An arginine on one helix of the CBS domain protein from Actinomycetes is the most distinctive feature of the site targeted here. Our starting binder, a nanobody of 116 residues, surrounds it with a tyrosine, a methionine and an aspartate. All structures and binding effects below are model predictions and should not be mistaken for experimental findings.

The target: MKRRVRDVMTRDVVMVSVDSTLVAAARQMREHDIGDVFVLEDGRLFGVLTDRDIVVRAVARGLSPDVVTAGDICSRKLVTVSADDGEWYAVELMRLHTVRRLPVLDRERPVGVLSLGDLAIDLDRDSALATISAAPPNT

The starting nanobody: QVQLVESGGGLVQPRGSLRLSCAASGFTVSPSLMSWYRQAPGKEREMVSTISARGGRTNYSDSVKGRFTISRDNAKNTVYLHMNSLKPEDTAVYYCNAMYWDIDPWGQGTQVTVSS

Computed backbone of the complex, before any changes:
């Protein structure tokens, strides 16, 4: 299939400011049941912060999560995809860089996130169509 | 090569002062959270002070608060720790650290000895 990232991505993304404390970021991870958040500076994608970053780069080093911010410790080497890129290109990037989520940009602005779950649902759609008596999707 | 080099340590009398310097090469300190740690013999390395990249926010361990001041000079690519009212328990090797993306370099350390 020739689907674009914009056609399969999640538009409701969890983002925090570069000035958000690690506690505030961790609360977002808990509330949304996710292991990473995107970090923004002035509306632009600045980096990615993971729960592992909080544990290994802050807590394990004696840094206070009440004071240290997402901007201080997030990963700034980002792998991103354009909303206009093909779905298979995004799959290749995830495999090559060993990432489960990609920020989706449109003219350098974040417009969504593409996850392995989003791609699995799209790929499974063709399999579900081949199954007679399949229960209606309830995603 | 990414490197941090500390200097300014030495022997000082109680209630004395020292200024440590941490010079960076191979990268710029301005986008990094910079920290000072220390390790006394037989003890674990502990955080002393941090200074954020943005806004110049500083943090200090309770044991040094009010006595030590961290600062940075981005034009000189250097971070400082001004230590006042030194006590024998401040005796340690002091290390500089940067949160620079994936690298997180450490300096070699500088010895501070406060006689009693």
């Amino acid at each position: 299939m020739k689907r674009r990232v914009r056609d399969v991505m999640t538009r409701d993304v969890v983002m925090v400011s570069v000035d958000s404390t690690l506690v505030a970021a961790a609360r977002q991870m808990r509330e949304h049941d996710i292991g990473d958040v995107f970090v923004l500076e002035d509306g632009r994608l600045f980096g990615v912060l993971t729960d592992r970053d909080i544990v290994v780069r802050a807590v394990a080093r004696g840094l206070s999560p009440d004071v240290v911010t997402a901007g201080d410790i997030c990963s700034r080497k980002l792998v991103t995809v354009s909303a206009d890129d093909g779905e298979w290109y995004a799959v290749e990037l995830m495999r090559l860089h060993t990432v489960r989520r990609l920020p989706v940009l449109d003219r350098e602005r974040p417009v969504g996130v593409l996850s392995l779950g989003d791609l699995a649902i799209d790929l499974d759609r063709d399999s579900a169509l081949a199954t007679i008596s399949a229960a209606p999707p309830n995603t | 090569q990414v490197q941090l080099v500390e200097s300014g340590g030495g022997l000082v009398q109680p209630r004395g002062s020292l200024r440590l310097s941490c010079a960076a090469s191979g990268f710029t300190v301005s986008p990094s959270l910079m920290s000072w740690y220390r390790q006394a013999p037989g003890k674990e390395r502990e955080m002393v002070s941090t200074i954020s990249a943005r806004g110049g926010r500083t943090n200090y361990s309770d044991s040094v608060k009010g006595r030590f001041t961290i600062s940075r000079d981005n034009a000189k690519n250097t971070v400082y720790l001004h230590m006042n009212s030194l006590k024998p328990e401040d005796t340690a090797v002091y290390y500089c650290n940067a949160m620079y993306w994936d690298i997180d370099p450490w300096g070699q350390g500088t010895q501070v000895t406060v006689s009693s």

Numbering runs sequentially along each chain, without an antibody scheme. That arginine is target R61, met by the binder's framework Y37 and its CDR3 residues M99 and D104. Mutations always refer to the binder, and each round modifies the best design so far, the incumbent.

Is the binder predicted to be weaker or stronger with S52T, A53R and G55K? In CDR2, S52 and A53 only graze target D72, and G55 has no stable contact. Stronger, and this becomes the incumbent. T52 rests against target V67 and D72. R53 forms a salt bridge with target E41, lies along F46, G71 and D72, and hydrogen-bonds to the D72 backbone, while K55 finds no lasting partner. A long cationic side chain plausibly suits this acidic patch, though the mutations share the credit.

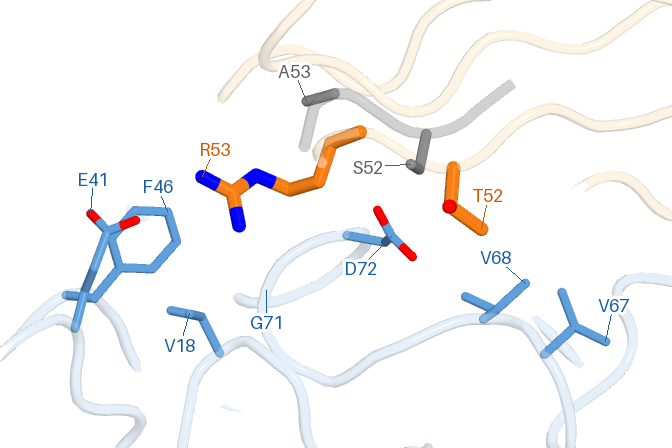
A53R and S52T near target E41, F46, V67 and D72, with old side chains in gray, new ones in orange and target residues in blue. Throughout, dashed lines are the polar contacts of just the one model drawn; the text counts only contacts that most of the models share.

Do L33F, N59G and N97D reduce the binder's predicted affinity? L33 in CDR1 leans on target V68 and D72, N59 in CDR2 on V67, and N97 in CDR3 brushes R61. Yes, sharply, so the incumbent stays. The model cannot place this binder reliably, leaving no contacts to read. Phenylalanine may crowd the space leucine fills, and glycine gives up a side chain, but neither can be singled out.

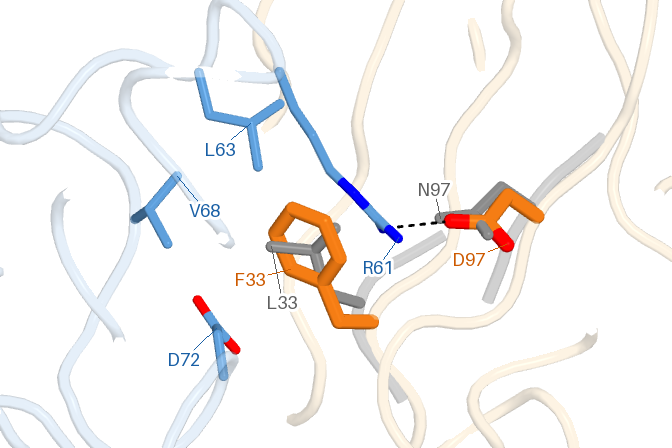
L33F and N97D beside target R61, L63, V68 and D72.

Would R53N, N97P and D102Q be expected to raise or lower binding? R53 holds the bridge to target E41, N97 skims R61, and D102 in CDR3 sits against S75 and K77. Lower it, most likely by a lot, and all are discarded. No trustworthy complex emerges. Asparagine is short and uncharged, a poor stand-in for arginine, and proline could distort the base of CDR3.

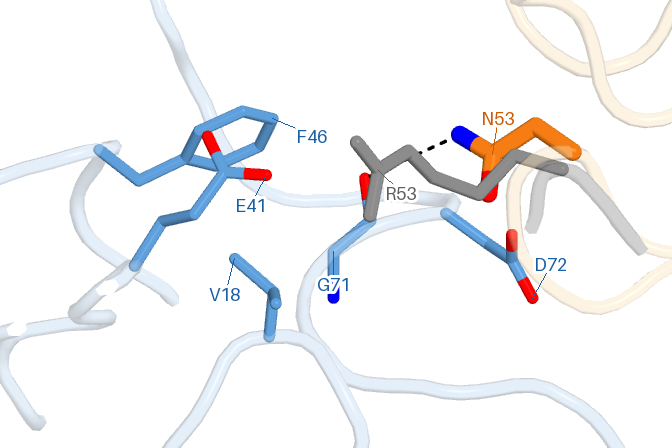
R53N with target E41, F46, G71 and D72.

Would M99F disrupt binding in the model? M99 lies against target R57, R61 and I73. No, it enhances predicted binding, making a new incumbent. F99 keeps R57 and I73 while letting go of R61, and a rigid ring probably fits that surface better than flexible methionine. Elsewhere, binder D102 gains contact with target R76, and binder R54 loses a salt bridge to target E41.

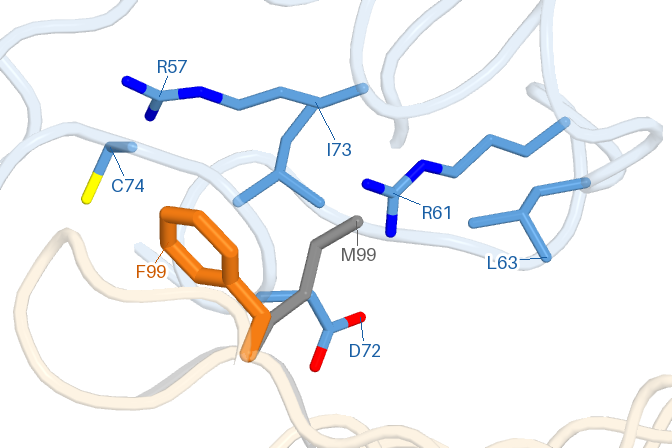
M99F among target R57, R61, L63 and I73.

Should we expect a weaker or stronger binder with R53N, N97H and D102K? R53 still pairs with target E41. N97 now hydrogen-bonds to R61, and D102 nestles against S75, R76 and K77, hydrogen-bonding to the backbone of the latter two. Much weaker, so the incumbent holds. The binder's position is too uncertain to interpret, but losing the arginine and putting lysine beside a basic loop are both plausible costs.

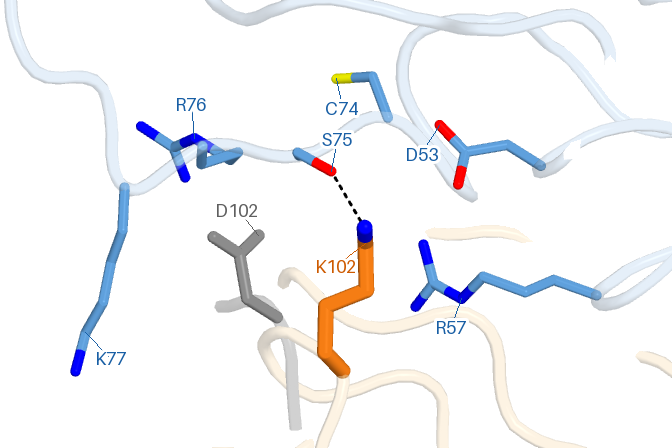
D102K near target S75, R76 and K77.

Do K55E, F99V and D102R cut the computed affinity? K55 has no regular partner, F99 covers target R57 and I73, and D102 grips the S75 to K77 loop. Yes, heavily, and none is kept. E55 stays out of contact, and V99 reaches only I73. R102 bridges to target D53 and hydrogen-bonds to S75, but it gives up the backbone bonds and sits close to the positive target R57. The new salt bridge apparently cannot repay the combined losses.

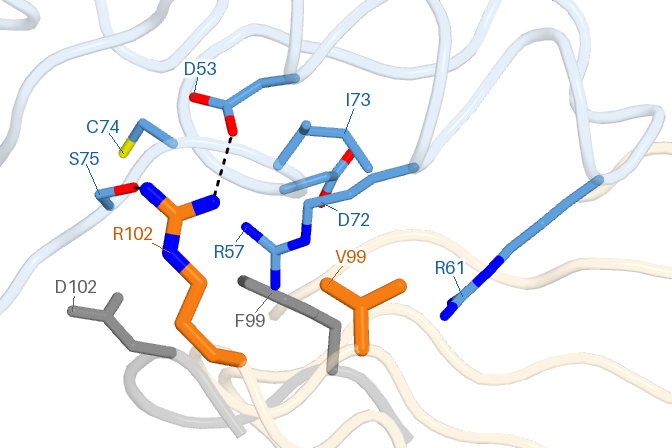
D102R and F99V with target D53, R57, I73 and S75.

Relative to the incumbent, would D104M raise or lower binding? D104 forms a salt bridge with target R61. Neither; predicted binding is about the same, and D104 stays. M104 lies against R61 instead, suggesting that nonpolar contact can substitute, or that this bridge contributes little.

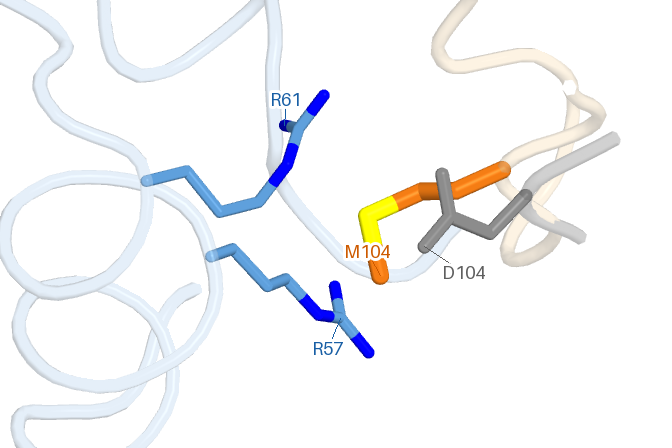
D104M next to target R57 and R61.

Would T52W, W101E and D102W be predicted to disrupt binding? T52 touches target V67 and D72, W101 in CDR3 rests on R76 and K77, and D102 holds that same loop. Yes, severely, and we keep the incumbent. The model settles on no dependable arrangement. Tryptophan may be too bulky at 52 or 102, although the change at 101 clouds any verdict.

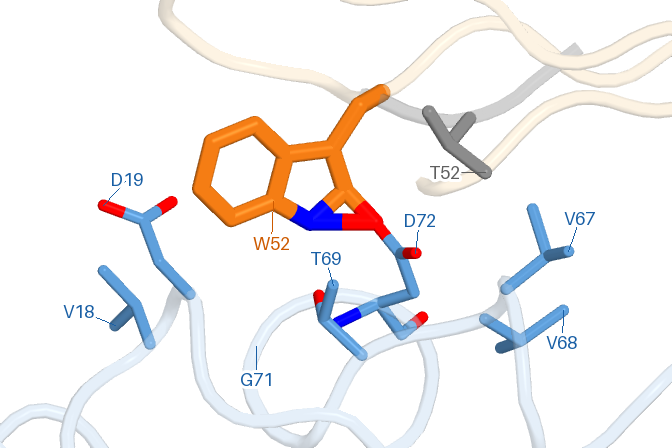
T52W near target V18, V67, V68 and D72.

Does the binder model as weaker or stronger with R54G, R57T and F99R? In CDR2, R54 now lacks a consistent contact and the binder's own R57 leans on target V67, while F99 meets target R57 and I73. Neither, so the incumbent remains. G54 makes no stable contact, T57 retains V67, and R99 lies against target R57 despite their like charges. A long side chain may be enough at 99, or the mutations may offset one another.

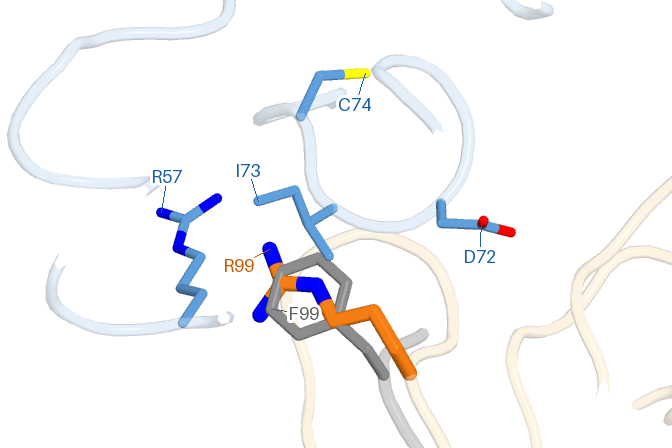
F99R beside target R57, D72 and I73.

Does S30I reduce predicted affinity? S30, in CDR1, has no persistent contact with the target. Yes, greatly, and serine is retained. I30 has none either. Binder R53 slips off target G71 and binder D102 off target R76, while binder R54 regains target V18 and E41. These shifts do not clearly explain so large a drop.

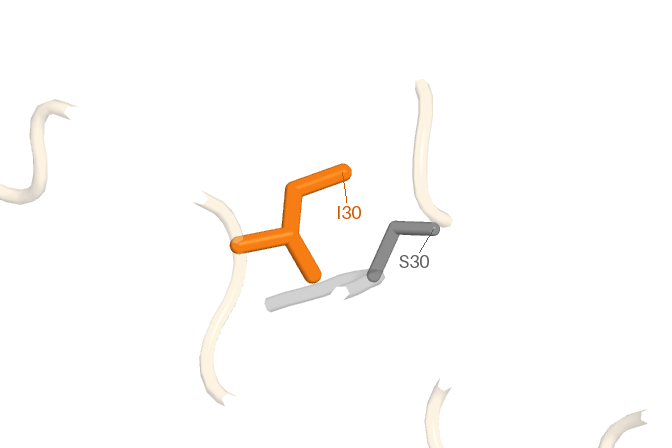
S30I, with the old binder laid onto the new pose and no target residue close enough to draw.

Would R53Y be expected to raise or lower binding? R53 bridges to target E41, lies along G71 and D72, and bonds to the D72 backbone. Lower it, most likely by a wide margin, so arginine stays. Y53 merely grazes D72, and binder D102 loosens against target R76 and K77. Binder R54 picks up target E41 without rescuing the design. This lone mutation shows that R53 matters, probably through its charge and reach together.

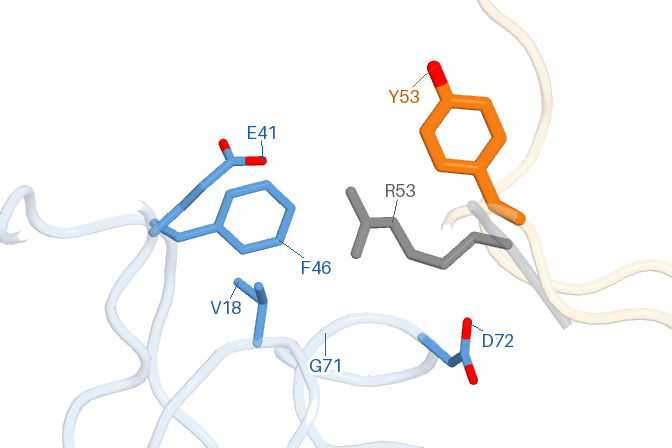
R53Y with target E41, F46, G71 and D72.

Would R53K, K55R and D102Y disrupt the modelled binding? R53 engages target E41, G71 and D72, K55 has no settled partner, and D102 clasps the S75 to K77 loop. Yes, badly, and the incumbent carries on. No reliable placement is found. Lysine keeps the charge but lacks arginine's flat, hydrogen-bonding head, which might matter, though replacing D102 could equally be responsible.

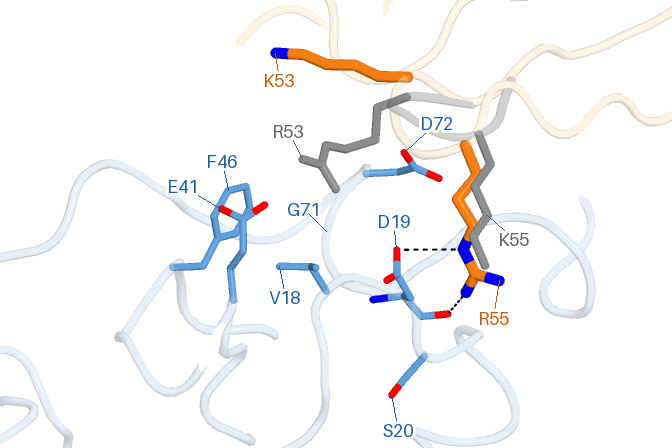
R53K and K55R near target V18, D19, E41 and D72.

Is the binder with R57L predicted to be weaker or stronger? Binder R57 rests against target V67. Weaker, and it is set aside. L57 hardly reaches V67. Since threonine kept that contact earlier, fit seems a likelier explanation than lost charge.

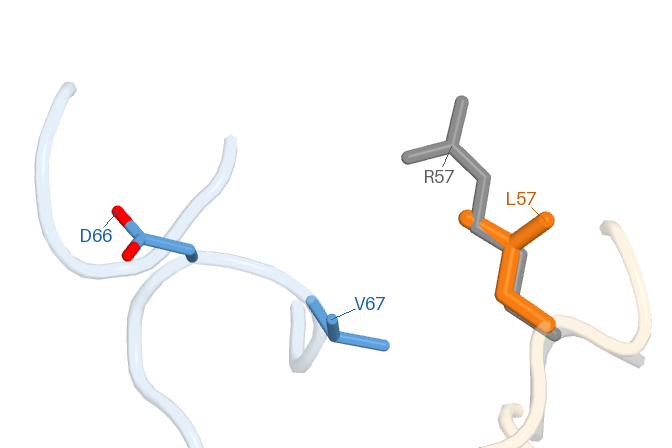
Binder mutation R57L beside target D66 and V67.

Does D104E reduce the expected affinity? D104 is salt-bridged to target R61. No, it leaves it about as is, and the incumbent is unchanged. E104 preserves the bridge and also lies along R61. With methionine tolerated too, this position looks permissive.

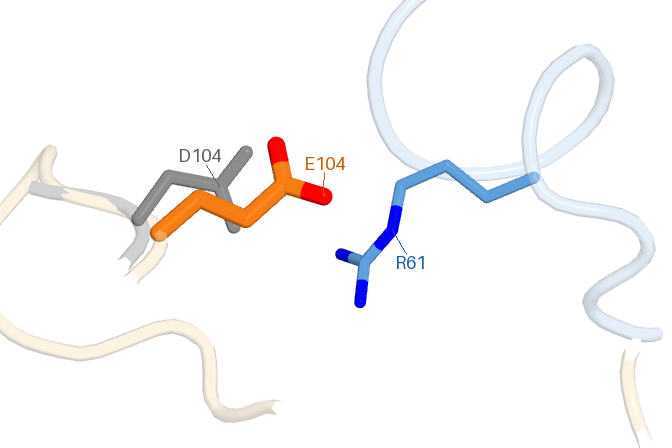
D104E alongside target R61.

Would P31D, R54G and W101R be expected to raise or lower binding? P31 in CDR1 and R54 have no stable contacts, while W101 rests on target R76 and K77. Raise it, most likely, and all are adopted. D31 and G54 stay out of steady contact, R101 lies against target R76 despite the like charge, and binder R53 regains target F46. Arginines can stack, but the contacts do not really explain the gain, and no single mutation can claim it.

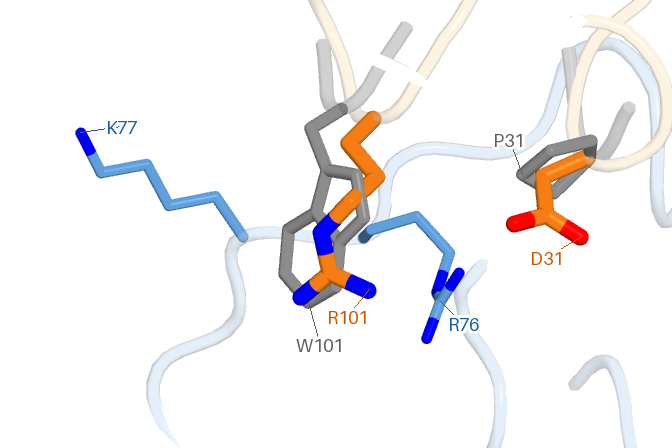
W101R and P31D, with target R76 and K77.

That design is the overall best, carrying P31D, S52T, A53R, R54G, G55K, M99F and W101R. It is predicted to bind far better than the start, with a confidently modelled interface.

The final nanobody: QVQLVESGGGLVQPRGSLRLSCAASGFTVSDSLMSWYRQAPGKEREMVSTITRGKGRTNYSDSVKGRFTISRDNAKNTVYLHMNSLKPEDTAVYYCNAFYRDIDPWGQGTQVTVSS

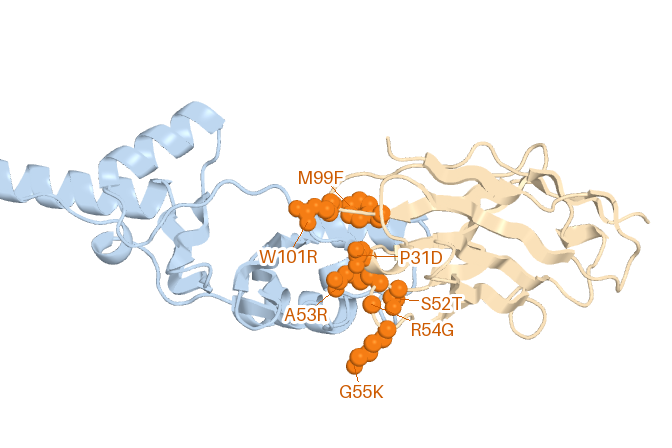
The whole final complex, with the target in pale blue, the binder in pale orange and side chains that differ from the start as orange spheres.

So what does this target want? The predictions favor arginine at binder position 53, reaching target E41 and the D72 backbone, and phenylalanine over methionine at 99, against target R57 and I73. They also favor aspartate at 102 for the backbone of target R76 and K77, though it was only ever replaced alongside other mutations. In the best model, binder L33, T52 and N59 cover target V67, V68 and D72, while binder Y37, N97 and D104 hold target R61. Position 104 accepts glutamate or methionine, and 101 can carry arginine.

The predictions argue against tyrosine at binder position 53, leucine at 57 and isoleucine at 30, even though that last position makes no steady contact. More tentatively, they discourage other replacements for R53, bulkier residues at 33 and 52, and large or positive side chains at 102.